# Editing a nanobody against a bacterial cupin

The target was a bacterial cupin type-2 domain-containing protein.

Target sequence: MKQAINSTGTPMYLTNESEHDYRFGEYGPKYLTKGPRVHFGIVVITPGEAHPCHKHKTQEESFLVLEGECAVYVDGERVLIKQGDYLRCEPGESHLFRNESDKDFKSVFVKAPYSAEKDSVYIDWQPGQPFFKEE

Starting nanobody, numbered sequentially along the chain: QVQLVESGGGMVQPGGSLRLSCAASGFTLSSYLMSWVRRAPGKGPEWVSYIFPGGGRTLYADSVKGRFTISRDNAKNTLYLQMNSLKPEDTALYYCARVDWDSGEIDYWGQGTQVTVSS

The predicted pose of the binder on its target:
Amino acid sequence: MKQAINSTGTPMYLTNESEHDYRFGEYGPKYLTKGPRVHFGIVVITPGEAHPCHKHKTQEESFLVLEGECAVYVDGERVLIKQGDYLRCEPGESHLFRNESDKDFKSVFVKAPYSAEKDSVYIDWQPGQPFFKEE
Amino acid sequence: QVQLVESGGGMVQPGGSLRLSCAASGFTLSSYLMSWVRRAPGKGPEWVSYIFPGGGRTLYADSVKGRFTISRDNAKNTLYLQMNSLKPEDTALYYCARVDWDSGEIDYWGQGTQVTVSS
Repeated sequence: MKQAINSTGTPMYLTNESEHDYRFGEYGPKYLTKGPRVHFGIVVITPGEAHPCHKHKTQEESFLVLEGECAVYVDGERVLIKQGDYLRCEPGESHLFRNESDKDFKSVFVKAPYSAEKDSVYIDWQPGQPFFKEE
Repeated sequence: QVQLVESGGGMVQPGGSLRLSCAASGFTLSSYLMSWVRRAPGKGPEWVSYIFPGGGRTLYADSVKGRFTISRDNAKNTLYLQMNSLKPEDTALYYCARVDWDSGEIDYWGQGTQVTVSS
């Protein structure tokens, strides 16, 4: 049965992260919700693994670190983030996450605003290469 | 422009081996999440294996674990799938794919190479 939705959005939504599977079994992203106004999920990156370098055309992407630590290369510049840290990447700021530690990294991620279409643009870059920002 | 070109398919008997190749152009293969995906007759796409950017960690579907090996040659910008101990149920069109790590959607497919396992 469909509920009528007024101009303020959808009905309340409650979920537990354990009800959602990581893309790569025990690691990678999982989404708790996609929409109506944000993408909200949890990501795990295991030691030695990386999320490829990418930027978002219209979305900001923010992170709240729940466990561990991770190197983040924002437009090629390395910053270390750890439990309790908040990081926001603006639209157009590329970022690559690489877990250079010996323990799992776990973080909330939020992409806003919601986009039904893919907003990510992957960049052919790895740490150790010169970084040139296009545009 | 991004291109992925698969080759190395063919007919083999059960228990046989094949090595598939995928020549990539227009991007650095080792910077992206790459996958082999197969499509058996009358079925939708089935994920076979991933190779991850940078260090090249690999992941396999349970149905192929221990029999298939994904690898790449960064100097040749080429992805491989070594398939051993082939079974009739491995019969499929095999695609090389560049995968969006975040969404799991496929950014680019190759044309596919046919693998047929029958006696």

All structures and effects on binding described here were computed with a model, and none was measured.

1. The first edit was Y32F in CDR1, where the tyrosine lay against target Y122 and D124. Predicted binding was reduced, so the starting design remained the baseline. The phenylalanine kept target Y122 but traded D124 for P52, and some CDR2 packing was lost. In this setting, the hydroxyl may have helped to position the ring.

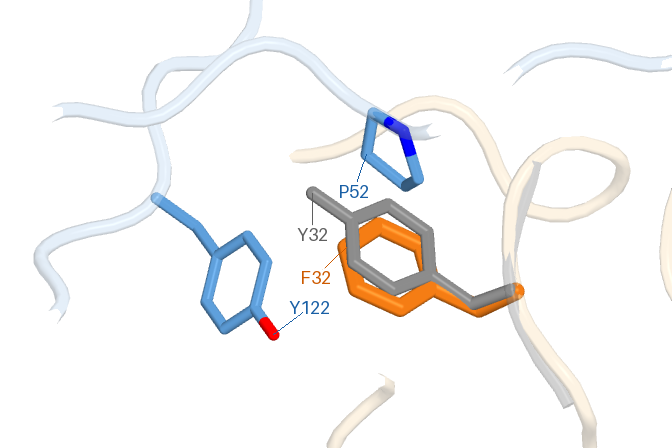
Y32F near target P52 and Y122, with the old side chain overlaid in gray, the new one in orange and target residues in blue. Dashes in these pictures mark polar contacts in a single prediction; a bond that most other predictions lack is treated as absent in the text.

2. This variant combined L59Y, D100N and D102T. Binder L59 rested on target F24, while in CDR3, D100 and D102 formed salt bridges with target K118 and K111, respectively, along with hydrogen bonds. The variant was expected to be a much weaker binder and was dropped. It could not be placed reliably on the target, so contacts offered no explanation, although removing acids that faced lysines was a plausible cause.

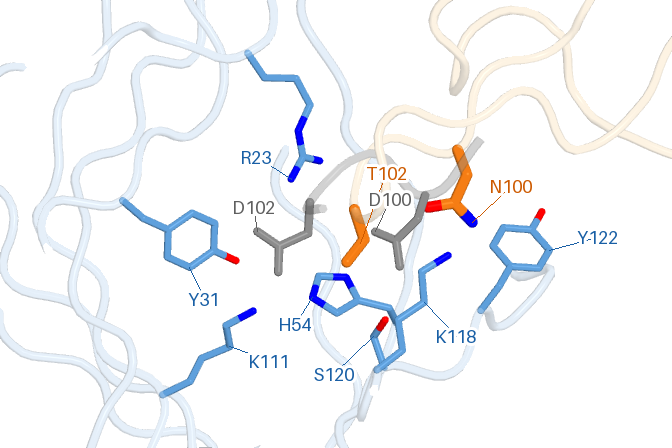
D102T and D100N, shown with target R23, Y31, K111, K118 and Y122.

3. R57N shortened a CDR2 arginine that leaned on target Y27, hydrogen-bonded to T46 and formed a salt bridge with E49. Predicted binding was essentially unchanged, and the baseline stayed. The asparagine hydrogen-bonded to target E49 through its backbone and side chain, which perhaps made up for the arginine's contacts.

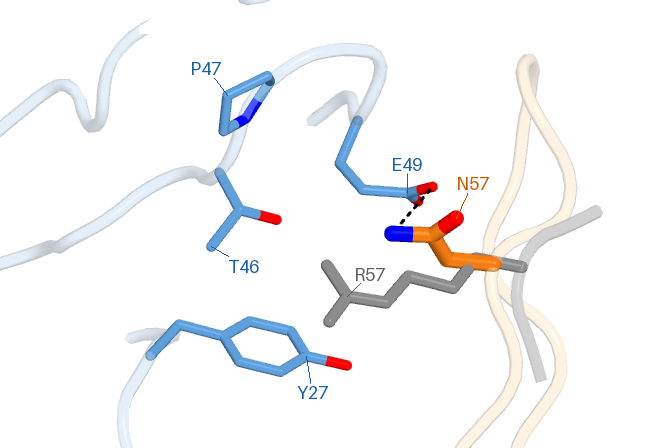
R57N among target Y27, T46, P47 and E49.

4. R57Q replaced the same arginine, alongside G55N at a glycine with no consistent target contact. Predicted binding improved, and this variant became the baseline. Binder N55 settled against target G48, and Q57 kept the hydrogen bond to target T46. Elsewhere, binder W101 gained a hydrogen bond to target E49. The added contacts may have helped, but neither edit could be credited alone.

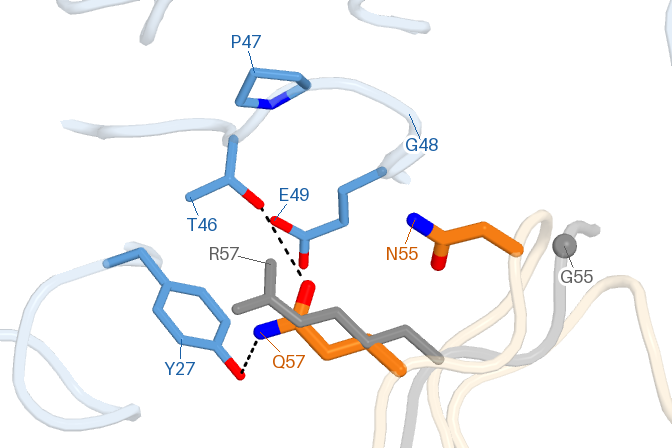
R57Q and G55N beside target Y27 and T46 through E49.

5. Q57R restored the arginine where glutamine had bonded to target T46, and G104P replaced a CDR3 glycine that only grazed target R23. The pair left predicted binding about level and was not kept. R57 retained target T46 and regained Y27, while P104 stayed marginal. Binder N55 gained contacts as CDR3 rearranged and lost hydrogen bonds, so the changes may have cancelled.

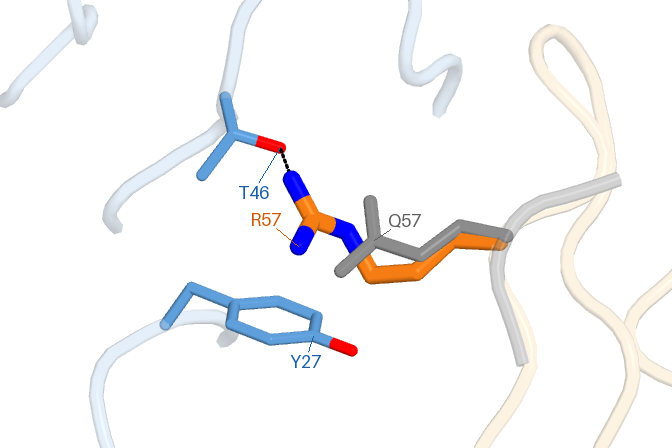
Q57R with target Y27 and T46.

6. N55G, D100N and E105D came together. Binder N55 had touched target G48, D100 had engaged target K118, S120 and Y122, and E105 had just reached the same lysine. Predicted binding was sharply reduced, and the baseline stood. G55 made a backbone hydrogen bond with target G48, N100 kept only target Y122, and D105 had no lasting partner. Weaker charge pairing may have contributed, but it could not be separated from the other changes to the loops.

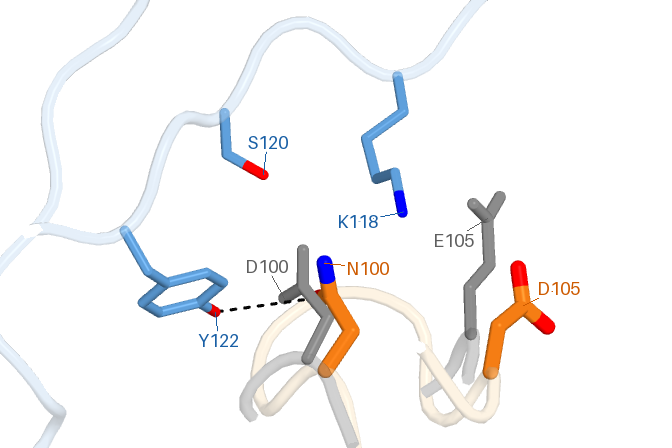
D100N and E105D near target K118, S120 and Y122.

7. L33V and L59V trimmed leucines that sat on target F24, while D100L replaced the aspartate paired with target K118. There was little change in predicted binding, and the edits were left behind. V33 touched target F24 and P52, V59 moved to target Y27, and L100 lay along target K118 and Y122. Nonpolar packing apparently could stand in for the salt bridge, which argued against lost charge at binder position 100 as the sole explanation for variant 6.

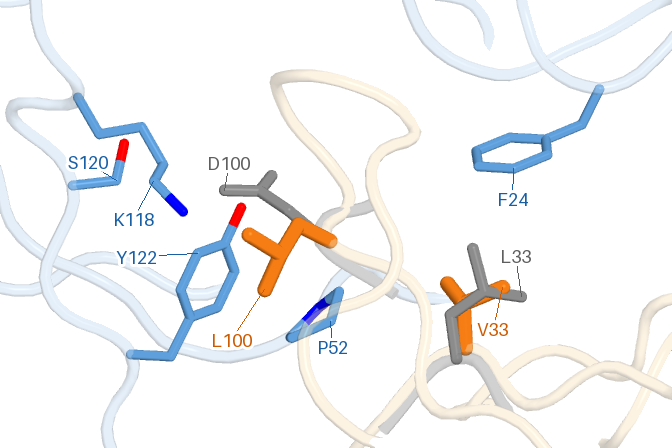
D100L and L33V with target F24, P52, K118, S120 and Y122.

8. T28V removed a CDR1 hydroxyl that bonded to target D124, and Y50L replaced a CDR2 ring that met target F24. The result was expected to be a weaker binder and was set aside. V28 kept the backbone bond to target D124, but its side chain could only pack there, and L50 still reached target F24. Either the missing hydrogen bond or the loss of aromatic packing could have been responsible.

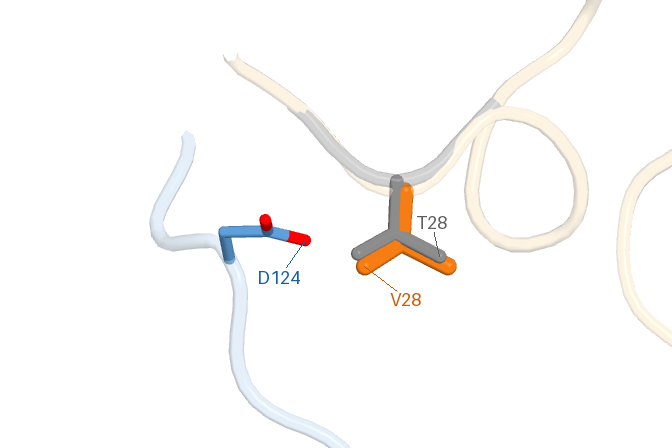
T28V next to target D124.

9. S31N lengthened a CDR1 serine whose only partner was target Q126. On its own, this edit improved predicted binding, and it joined the baseline. The asparagine held on to target Q126 and added a hydrogen bond to D124. An amide reaches farther than a hydroxyl and has separate donor and acceptor groups, which probably suited this polar target loop.

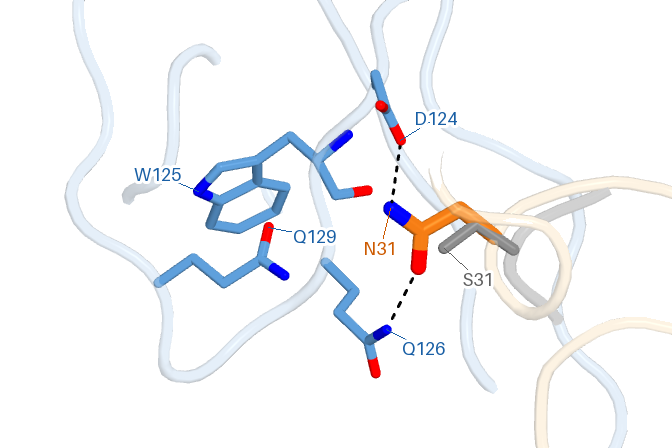
S31N beside target D124, W125, Q126 and Q129.

10. Y50T put a small polar residue in place of the tyrosine on target F24. Predicted binding was reduced, and the tyrosine was retained. The threonine made no persistent contact with the target, although binder L59 picked up target Y27. Binder position 50 seemed to need enough bulk to reach the phenylalanine.

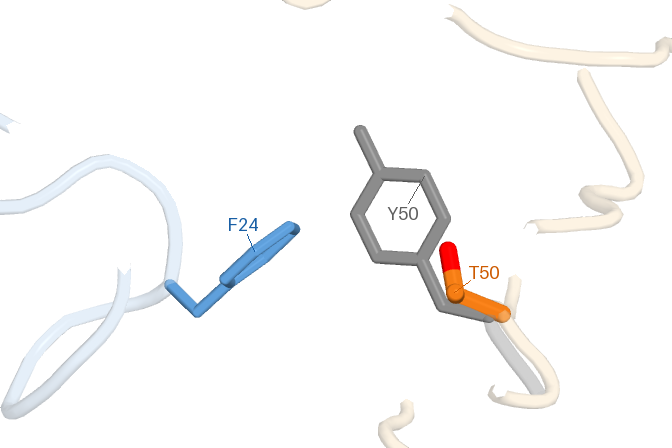
Y50T and target F24.

11. Y32F returned, now with F52S and P53I in CDR2. Binder Y32 had contacted target Y122 and D124, F52 had lain against target F24, Y27 and E49, and P53 had touched target P52. This variant was expected to be a stronger binder and became the baseline. F32 spanned target Y122 through D124, S52 hydrogen-bonded to target E49, and I53 covered target A50, P52 and L96. Binder N31 also reached target Q129, while N55 lost its contacts. Since Y32F alone had reduced predicted binding, the gain probably depended on the CDR2 edits, which set a hydroxyl beside an acid and a branched side chain on a nonpolar patch. Their separate shares were unresolved.

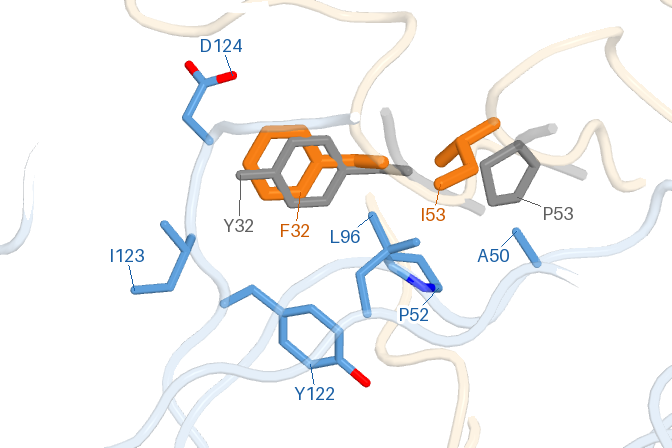
Y32F and P53I with target A50, P52, L96 and Y122 through D124.

12. N31W replaced the asparagine that by now hydrogen-bonded to target D124, Q126 and Q129 and rested against W125. A large reduction in predicted binding followed, so N31 stayed. The indole lay instead against target A50, L96, R98, Q126 and P127, without those hydrogen bonds, and binder S30 lost its backbone bond to target Q126. Extra packing was apparently a poor substitute for the polar network.

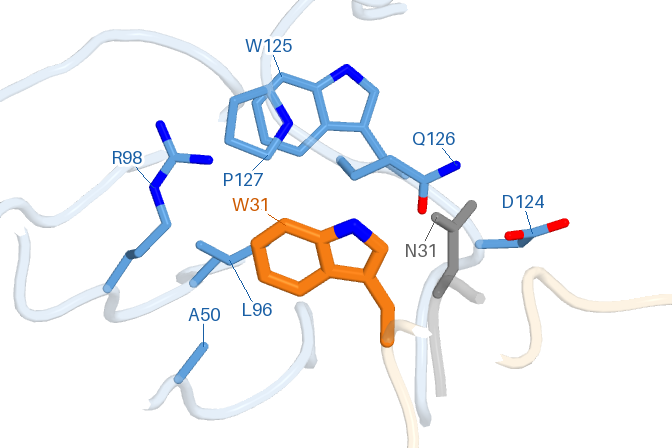
N31W amid target A50, L96, R98 and D124 through P127.

13. G54S added a side chain to a glycine that brushed target Q126. With it, D102G removed the carboxylate that bonded to target Y31 and paired with K111. Predicted binding was greatly reduced, and neither edit was kept. G102 retained only its backbone bond to target R23, while S54 engaged target G48 and E49. The nanobody shifted, and CDR1 lost hydrogen bonds to target D124 and Q126. Either the loss of a CDR3 anchor or the added bulk in CDR2 might have moved it.

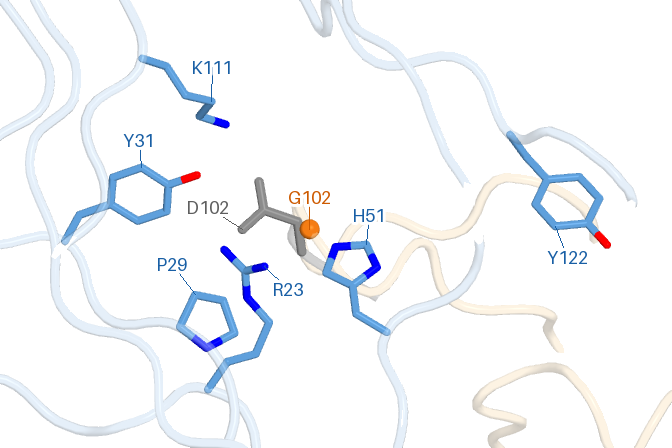
D102G with target R23, P29, Y31, H51, K111 and Y122.

14. The next variant carried F32Y, L33R and S103R. Binder F32 had lined target Y122 through D124, L33 had met target F24, and the S103 backbone had bonded to target R23. It was expected to be a far weaker binder and was discarded. No dependable binding orientation emerged, leaving the cause uncertain. On chemical grounds, long cationic side chains may have fitted poorly at a nonpolar contact and beside a target arginine.

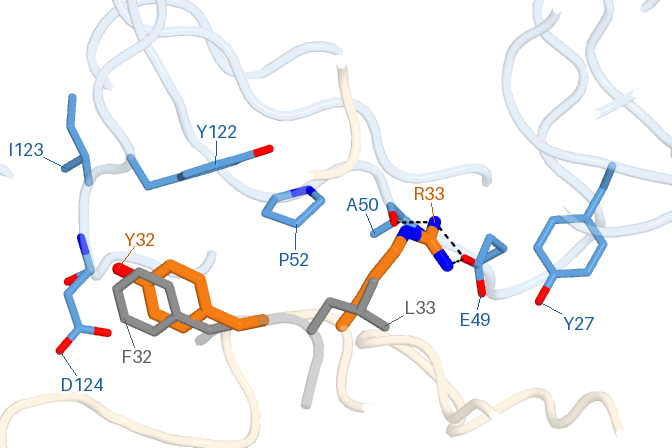
F32Y and L33R, shown with target Y27, E49, P52, Y122 and D124.

15. N31S reverted the asparagine bonded to target D124, Q126 and Q129, and G54T replaced the glycine at the fringe of target Q126. Together they reduced predicted binding severely, and the baseline held. S31 bonded only to target Q126. T54 pressed against target G48 and E49, and binder I53 lost target L96. The thinner CDR1 network probably explained part of the loss, consistent with variant 9, and a side chain at binder position 54 may again have disturbed the fit.

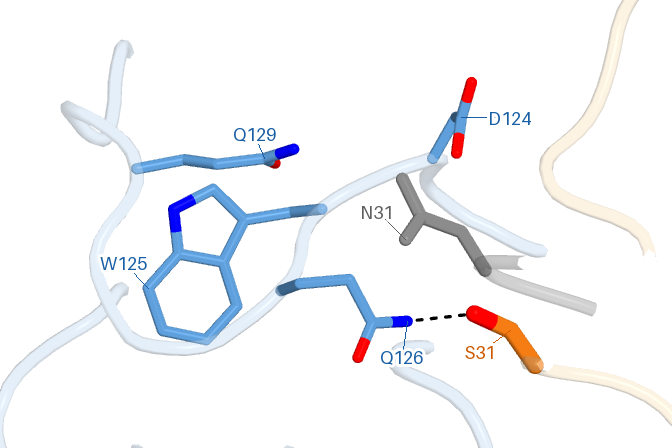
N31S facing target D124, W125, Q126 and Q129.

16. F32I, L33G and S52G altered residues that touched target Y122 through D124, F24 and E49, respectively. Predicted binding was much reduced, and none was carried forward. I32 contacted target P52 and Y122, G33 had no stable partner, and G52 scarcely reached target E49. Stripping packing and a hydrogen bond from several sites at once was the likely cause.

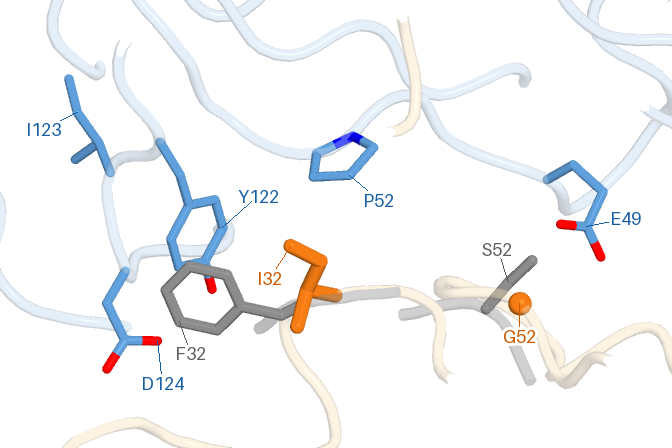
F32I and S52G near target E49, P52 and Y122 through D124.

17. N31W was combined with D100W and E105D. Binder N31 had bonded to the target loop around Q126, D100 had engaged target K118, S120 and Y122, and E105 had skimmed that lysine. This variant was expected to be a much weaker binder and was not adopted. W31 stayed on the target loop and W100 spread over target K118 and S120 through Y122, but neither kept the original hydrogen bonds. D105 made no regular contact. Given variant 12, N31W could have been enough to cause the loss, so little could be inferred about the others.

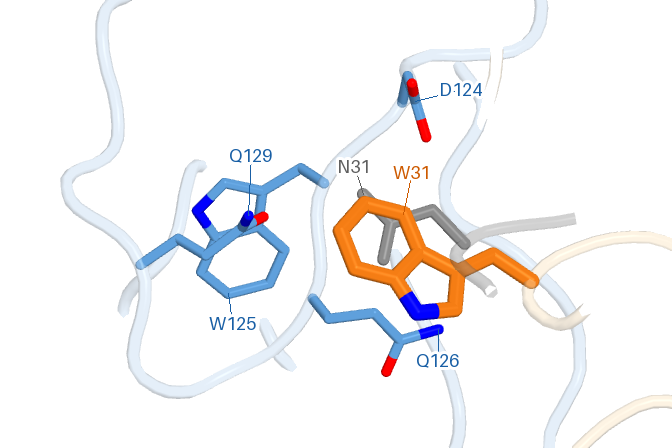
N31W against target D124, W125, Q126 and Q129.

18. D100L was tested alone, replacing the aspartate that paired with target K118 and hydrogen-bonded to S120 and Y122. Predicted binding was effectively unchanged, and the baseline kept its aspartate. The leucine lay against target K118 and Y122, as in variant 7. The lysine's aliphatic stem and the tyrosine ring probably offered enough nonpolar surface to offset the lost polar contacts.

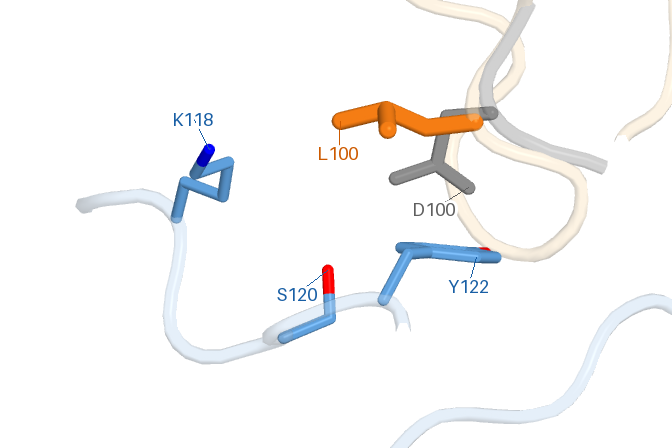
D100L beside target K118, S120 and Y122.

The best design overall was variant 11, which carried S31N, Y32F, F52S, P53I, G55N and R57Q. Its predicted binding was greatly improved over the start, and its interface was modelled with confidence.

Final sequence: QVQLVESGGGMVQPGGSLRLSCAASGFTLSNFLMSWVRRAPGKGPEWVSYISIGNGQTLYADSVKGRFTISRDNAKNTLYLQMNSLKPEDTALYYCARVDWDSGEIDYWGQGTQVTVSS

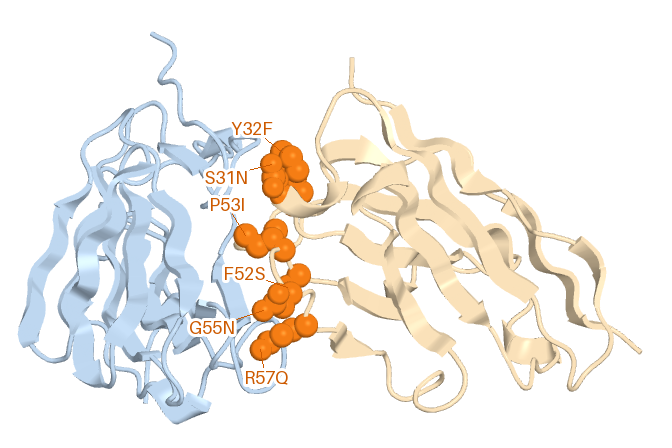
The final complex, with the target in pale blue, the nanobody in pale orange and side chains that differ from the start as orange spheres.

For this target, the predictions favored polar CDR1 side chains facing the target loop from D124 to Q129. The clearest case was asparagine at binder position 31, preferred to serine and strongly preferred to tryptophan, with T28 and the S30 backbone adding hydrogen bonds. Binder position 32 placed an aromatic ring on target Y122, though phenylalanine was kept only alongside the CDR2 edits. Target F24 was covered by binder L33, Y50 and L59, and both variants that shrank Y50 had reduced predicted binding.

In CDR2, the favored combination put a small hydroxyl at binder position 52 beside target E49 and a branched hydrophobe at 53 on target A50, P52 and L96. Binder position 57 did not need a charge. In CDR3, W101 made broad contacts that included target F24, P29, V43 and H51, but it was never edited. Binder D102 paired with target K111 and appeared worth keeping, while position 100 accepted either aspartate or leucine.

The predictions argued most directly against tryptophan at binder position 31 and threonine at 50. They also disfavored variants that replaced binder G54 or D102, carried D100N or E105D, or put glycine or arginine at 33, although those edits were only ever tested in combinations.